The target is a cysteine hydrolase from Bacillales.

Target sequence: MRGQNEDVPDSALLILDIQKDFVGNEARMPIAKNQVSPMIDSINSIIKKADMAEIPIIYVGNEFEKKQFFSNWFRNRAALKGSVGAELDERLQIVNKVYFPKKQGDALSNAQLVNYLNNRSIKHLIIAGVFTEGCVTATAKGALRKKFKVTVIRDAVASATDKKREASIKKLSTNGILVLNSSELFQ

Starting binder sequence: MFTKEEVRELGKERLAKYPLSGKSKRKVLKIYFKESDKAMKIKNPTKEEIDEAVDFLVWWHADD

Computed backbone of the complex, before any changes:
Amino acid sequence: MRGQNEDVPDSALLILDIQKDFVGNEARMPIAKNQVSPMIDSINSIIKKADMAEIPIIYVGNEFEKKQFFSNWFRNRAALKGSVGAELDERLQIVNKVYFPKKQGDALSNAQLVNYLNNRSIKHLIIAGVFTEGCVTATAKGALRKKFKVTVIRDAVASATDKKREASIKKLSTNGILVLNSSELFQ
Amino acid sequence: MFTKEEVRELGKERLAKYPLSGKSKRKVLKIYFKESDKAMKIKNPTKEEIDEAVDFLVWWHADD
């Protein structure tokens, strides 16, 4: 029997890069401080909604290789594999053990994540996390290229500055990506 | 092994491929020159690393 909520079937929630080196007090590559708490509160709210709706919730974290010295220099050596900085931030609600590392901006560069999604016949990715202008945008665009429907949750993304956050959100919505507030998810 | 000037030029070539405003390209390039000069004091990059660094700077610092 088909359900009443056509927006939920075949959806998965991707939580990108909520790691100590981006959102923590000692972050090596921090998002804007004023965005940290409101974003995490919104992310935890949509995790709860997704859990109640029984859709897959997937955590993703950067695990950069130390051998990539030049690239790591530009990232201030943030989120190195095995470091405390790569650990998920303790404020993030963890409701399962589904986690995939990445070494590039686009989370779908990890073939194991793509296989996970395909094995569950996922057609729609709901994206939250950081950085709006970085991994969120790269993953959203990569998902569109792989023929997923893509939604980004406006109040569940964050950036280096308020200006970058707003500019990146505008860019996402003009590129075929649906942008919703967390209150609108799973009406 | 690249000279400092070559690292700068290869980064400019990579950045030129992006459809960014002149203002955004200048912002990214200023950061790239400054940080690549510092990193070069420690270790010489591969072409792949230069491309990755520019791609990262576009993602994190470009305004458009």
């Amino acid at each position: 029997m088909r359900g009443q909520n056509e927006d939920v079937p075949d959806s998965a929630l991707l939580i990108l890069d909520i790691q100590k080196d981006f959102v923590g007090n000692e972050a090596r590559m921090p998002i804007a401080k004023n965005q940290v708490s409101p974003m995490i509160d919104s992310i935890n709210s949509i995790i709860k909604k997704a859990d109640m709706a029984e859709i897959p919730i997937i955590y993703v974290g950067n695990e950069f290789e130390k051998k990539q010295f030049f690239s790591n220099w530009f990232r201030n050596r943030a989120a190195l594999k095995g470091s405390v900085g790569a650990e998920l931030d303790e404020r993030l609600q963890i409701v399962n053990k589904v986690y995939f590392p990445k070494k590039q901006g686009d989370a779908l560069s990890n073939a194991q994540l793509v296989n996970y999604l395909n094995n569950r016949s996922i057609k729609h990715l709901i994206i939250a996390g950081v950085f709006t202008e970085g991994c969120v945008t790269a993953t959203a665009k990569g998902a569109l290229r792989k023929k997923f429907k893509v939604t980004v949750i406006r109040d569940a993304v964050a950036s280096a500055t308020d200006k970058k956050r707003e500019a990146s959100i505008k860019k996402l919505s003009t590129n075929g990506i649906l942008v919703l507030n967390s209150s609108e998810l799973f009406q | 092994m690249f000279t400092k000037e070559e690292v700068r030029e290869l980064g400019k070539e990579r950045l030129a491929k992006y459809p960014l405003s002149g203002k955004s390209k200048r912002k990214v390039l200023k950061i790239y020159f400054k940080e690549s000069d510092k990193a070069m004091k420690i270790k010489n990059p591969t072409k792949e690393e230069i491309d990755e660094a520019v791609d990262f700077l576009v993602w994190w610092h470009a305004d458009d």

Every structure and every change in binding described here is a computational prediction, unconfirmed by measurement.

The first candidate changes alanine 53 to lysine, in the binder's third helix. Of the two, the parent sequence is predicted to be the far better binder. Ala53 rests against the target's Phe70 and Phe74, whereas the lysine variant cannot be placed reliably on the target. A long, charged side chain probably has no room between these aromatic rings.

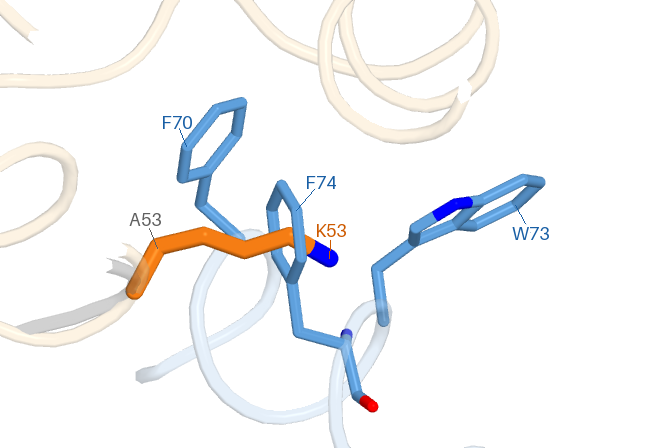
Alanine 53 to lysine, laid onto the parent's pose near Phe70, Trp73 and Phe74, with the old side chain gray, the new one orange and target residues blue. The close-ups each come from a single predicted structure, whose polar contacts are dashed; the text goes by what most predictions agree on, which may be fewer bonds.

In the same helix, phenylalanine 56 to histidine improves predicted affinity. Histidine keeps the contacts with the target's Met29, Phe74 and Arg75 and adds a hydrogen bond to the Phe74 backbone. The binder's Glu49 also gains one to the backbone of target Ser71. A ring that can both pack and hydrogen bond seems to suit this site, and the variant becomes the parent sequence.

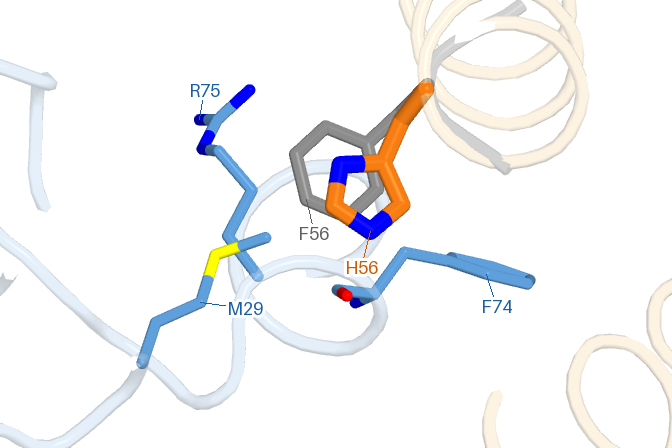
Phenylalanine 56 to histidine, with target Met29, Phe74 and Arg75.

The alanine 53 to valine variant is predicted to underperform the parent sequence. Valine still meets the target's Phe70 and Phe74 and also reaches Ser71, but the binder's Glu49 loses a hydrogen bond to the backbone of target Phe69. Even modest extra bulk may push the helix out of place, so alanine stays.

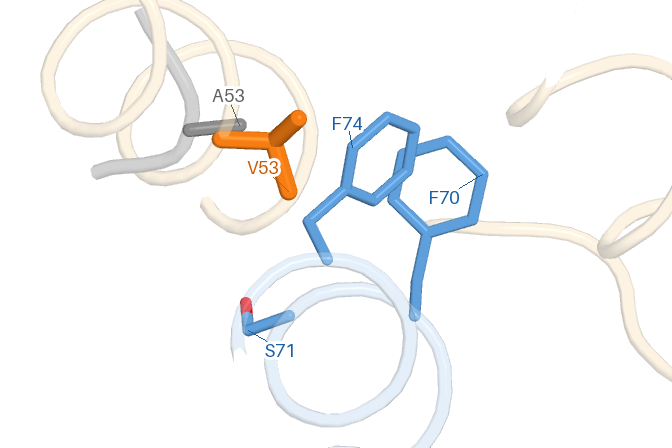
Alanine 53 to valine, with target Phe70, Ser71 and Phe74.

Once tryptophan 59 is changed to methionine, the binder is expected to grip the target more tightly. Tryptophan at this third-helix position lies against the target's Gly134. Methionine keeps that contact, adds Glu133 and hydrogen bonds through its backbone to the target's Lys164. The slimmer, flexible side chain may let the helix settle closer to this loop, and the substitution is carried forward.

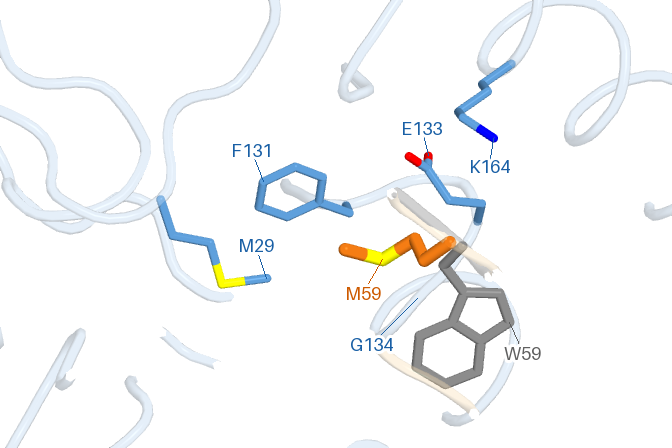
Tryptophan 59 to methionine, with the old binder laid onto the new pose beside target Met29, Phe131, Glu133, Gly134 and Lys164.

When tryptophan 60 to lysine is introduced next door, modelled binding weakens. Tryptophan covers the target's Met29, Phe131 and Ala160, while lysine only grazes the target's Lys164. Lysine appears to give up a nonpolar patch without getting anything in return, and it is not kept.

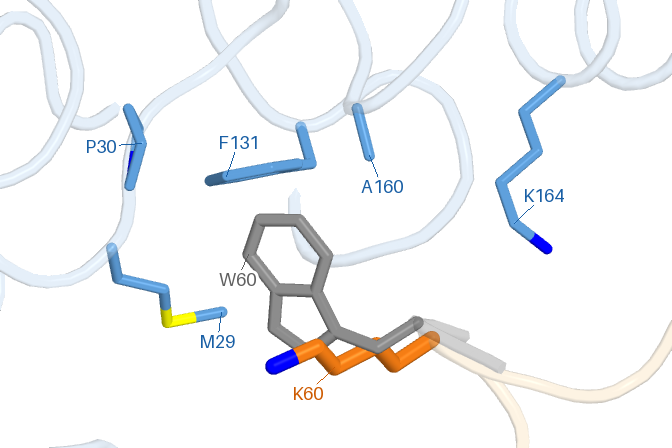
Tryptophan 60 to lysine, with target Met29, Pro30, Phe131, Ala160 and Lys164.

The next candidate changes lysine 43 to glutamine, in the loop after the second helix. Neither it nor the parent sequence is predicted to be the better binder. Both side chains lean on the target's Phe69, and glutamine adds a hydrogen bond to that residue's backbone. A bond in an exposed loop may merely replace one with water. The parent sequence stands.

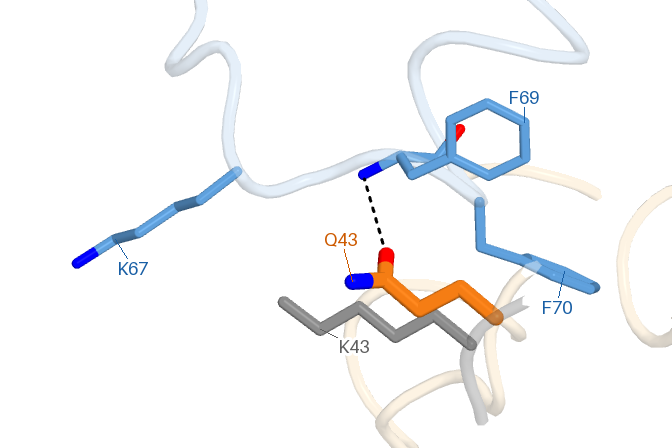
Lysine 43 to glutamine, with target Lys67, Phe69 and Phe70.

Predicted affinity after glutamate 35 to isoleucine, in the second helix, is greatly reduced. Glutamate hydrogen bonds to the target's Trp73 and lies along Phe74, but with isoleucine no dependable bound arrangement emerges. Although the neighbors are aromatic, the tryptophan ring carries an NH donor, which a hydrocarbon side chain cannot satisfy.

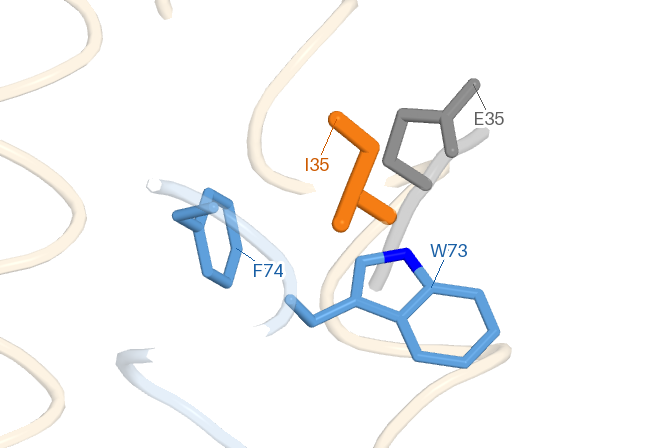
Glutamate 35 to isoleucine, with target Trp73 and Phe74.

The glutamate 49 to leucine variant falls far short of the parent sequence in computed binding. From the third helix, glutamate contacts the target's Gln68 and Phe70 and hydrogen bonds to the backbone of Phe70 and Ser71. Leucine touches target Gln68, Phe69 and Phe70 but cannot make those bonds. Elsewhere, the binder's Glu52 gains a hydrogen bond to Gln68, and its Ile42 loses Phe69. The carboxylate probably caps the start of a target helix, where backbone NH groups need partners.

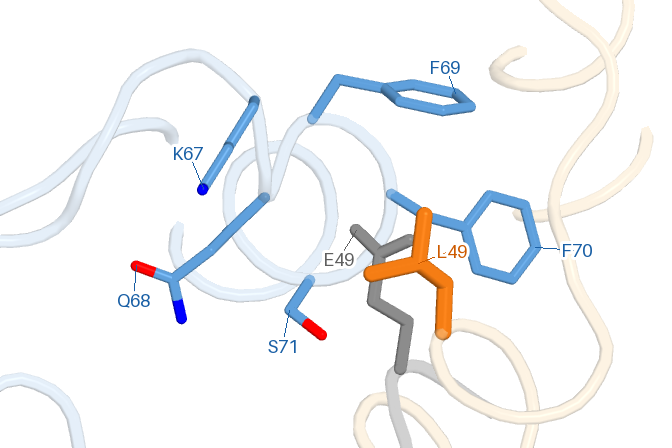
Glutamate 49 to leucine, with target Lys67, Gln68, Phe69, Phe70 and Ser71.

With histidine 56 changed to tryptophan, the binder is predicted to hold the target more loosely. The larger ring keeps the target's Met29 and Arg75 and reaches Phe64, but loses both the packing and the hydrogen bond with Phe74. The binder's Tyr32 also parts from target Phe70. Tryptophan seems too large to sit as histidine does, so histidine remains.

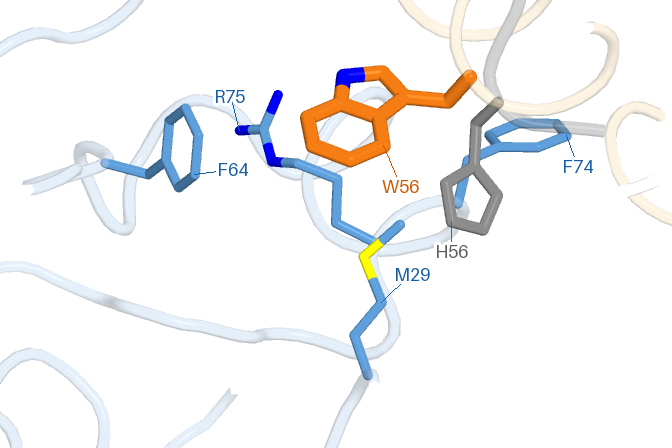
Histidine 56 to tryptophan, with target Met29, Phe64, Phe74 and Arg75.

When tryptophan 60 to arginine is introduced, predicted binding improves. Arginine retains the target's Met29 but gives up Phe131 and Ala160, so the contacts do not explain the gain. Positive charge alone is an unlikely cause, since lysine fares worse here, though keeping Met29 may help separate the two. This variant becomes the parent sequence.

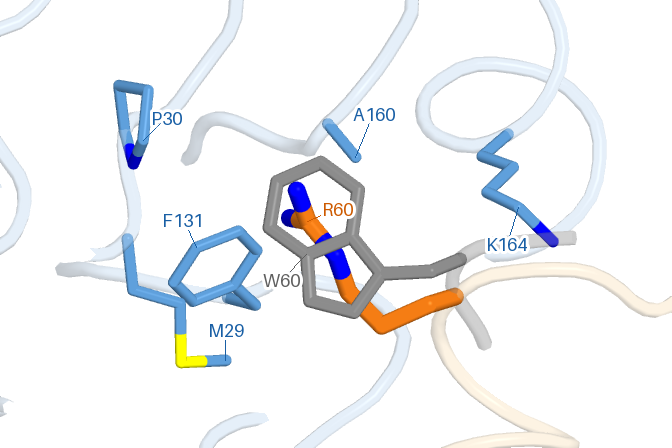
Tryptophan 60 to arginine, with target Met29, Pro30, Phe131, Ala160 and Lys164.

Between the parent sequence and a glutamate 49 to phenylalanine variant, the predictions strongly favor the parent. Glutamate now hydrogen bonds to the backbone of the target's Phe69, Phe70 and Ser71, while the variant's position on the target is uncertain. Like leucine, phenylalanine offers no acceptor, which supports the idea that this site needs a polar anchor.

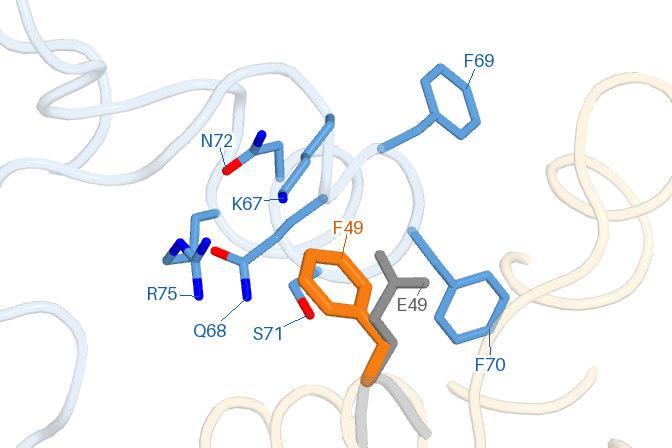
Glutamate 49 to phenylalanine, laid onto the parent's pose beside target Lys67, Gln68, Phe69, Phe70, Ser71, Asn72 and Arg75.

Computed affinity after glutamate 35 to leucine drops sharply. Leucine still lies against the target's Phe74, but only its backbone hydrogen bonds to Trp73. The binder's Tyr32 loses target Phe70, and its Glu49 loses both the Gln68 contact and the bond to Phe69. Taken with the isoleucine result, this suggests that glutamate's side-chain hydrogen bond helps align the wider interface.

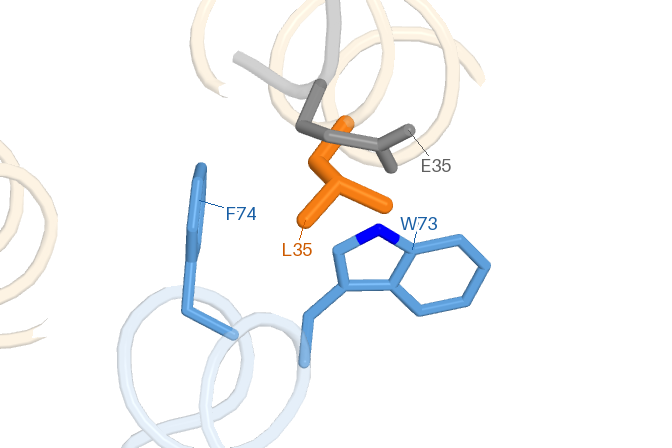
Glutamate 35 to leucine, with target Trp73 and Phe74.

The valine 7 to tryptophan variant, altered in the first helix, is predicted to underperform the parent sequence by a wide margin. Valine only brushes the target's Phe70, and tryptophan makes no lasting contact with the target. So small a change in contacts does not account for the loss, though the bulky ring might disturb the binder's own helical packing.

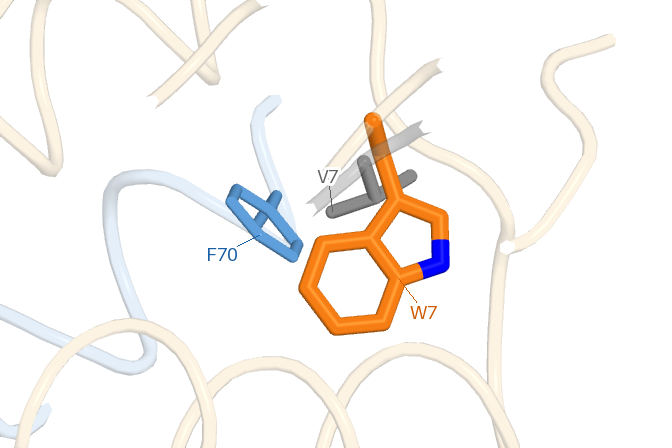
Valine 7 to tryptophan, with target Phe70.

Once serine 36 becomes leucine, in the second helix, the binder is expected to grip much more loosely. Both residues contact the target's Phe70. The binder's Ala39 gains target Phe74 and its Met59 gains Phe131, but its Tyr32 loses Phe70 and its Glu49 loses the bond to Ser71. The larger side chain probably crowds Phe70 and shifts the binder off its anchors.

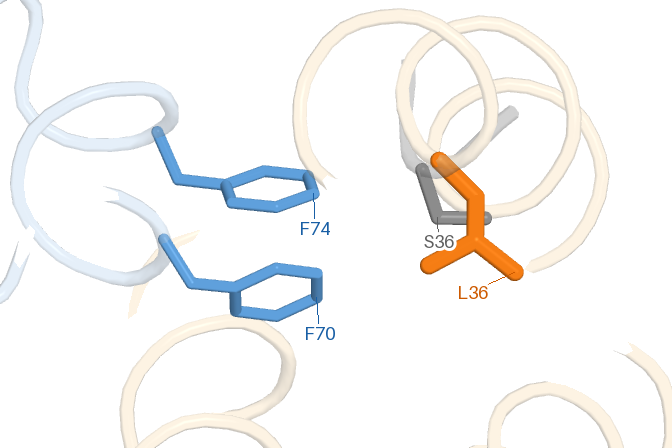
Serine 36 to leucine, with target Phe70 and Phe74.

When alanine 39 to arginine is introduced a turn further along, modelled binding is greatly weakened. Arginine meets the same target residues as alanine, Phe70 and Trp73. The binder's Glu49 and Met59 pick up contacts with target Ser71 and Phe131 respectively, while its Ile42 loses Phe69. These shifts say little about the size of the loss, but a large, charged group is plausibly a poor fit between the rings.

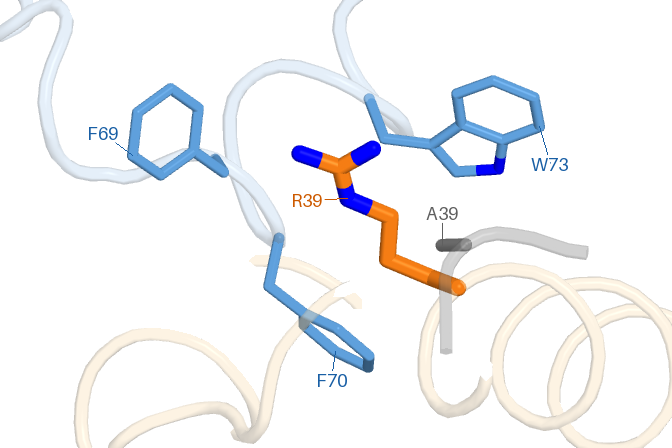
Alanine 39 to arginine, with target Phe69, Phe70 and Trp73.

Comparing the parent sequence with a valine 58 to isoleucine variant, the predictions favor neither. Either residue at this third-helix position only skims the target's Lys164, and a firmer contact between the binder's Val7 and target Phe70 brings no evident benefit. A conservative substitution at the edge of the interface seems to matter little, and valine stays.

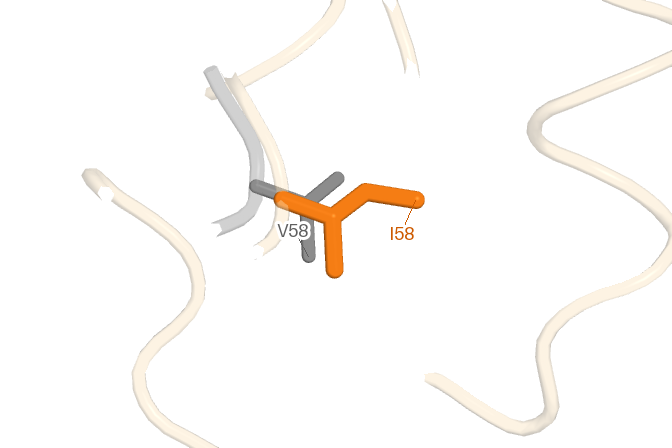
Valine 58 to isoleucine, with no target residue close enough to be drawn.

Predicted affinity after histidine 56 to aspartate is reduced. Aspartate makes only glancing contact with the target's Ser71 and Arg75, giving up histidine's packing and its hydrogen bond to Phe74. The binder's Arg60 now bonds to that backbone and its Met59 reaches target Phe131, but these do not make up the difference. Aspartate is probably too short to fill the site, despite the opposite charge nearby.

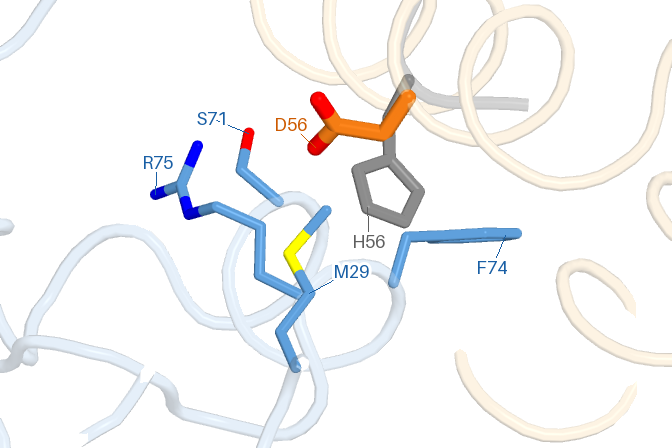
Histidine 56 to aspartate, with target Met29, Ser71, Phe74 and Arg75.

The best design overall carries phenylalanine 56 to histidine, tryptophan 59 to methionine and tryptophan 60 to arginine. It is predicted to bind far better than the starting binder, with a confidently modelled interface.

Final binder sequence: MFTKEEVRELGKERLAKYPLSGKSKRKVLKIYFKESDKAMKIKNPTKEEIDEAVDHLVMRHADD

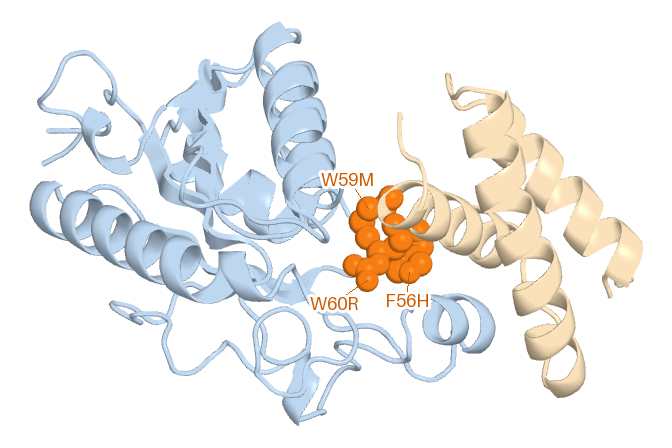
The whole final complex, with the target pale blue, the binder pale orange and the side chains that differ from the start as orange spheres.

The predictions favor a binder that fits closely around the target's aromatic cluster of Phe69, Phe70, Trp73 and Phe74. The binder's Tyr32, Ile42, Pro45 and Leu57 supply nonpolar contacts there, while its Ser36, Ala39 and Ala53 appear to need small side chains. Binder positions 35 and 49 favor glutamate, one bonding to the target's Trp73 and the other to the backbone from Phe69 to Ser71. The binder's Glu52 adds a salt bridge to target Arg75.

Further along the third helix, the predictions favor histidine at 56, a compact ring that both packs and hydrogen bonds. They also favor methionine at 59 against the target's Glu133 and Gly134, and arginine, but not lysine, at 60 beside its Met29. Binder positions 43 and 58 tolerate the mild substitutions tried. The changes to avoid are added bulk at 7, 36, 39 or 53, hydrophobic replacements for either anchoring glutamate, and an oversized ring or short acid at 56.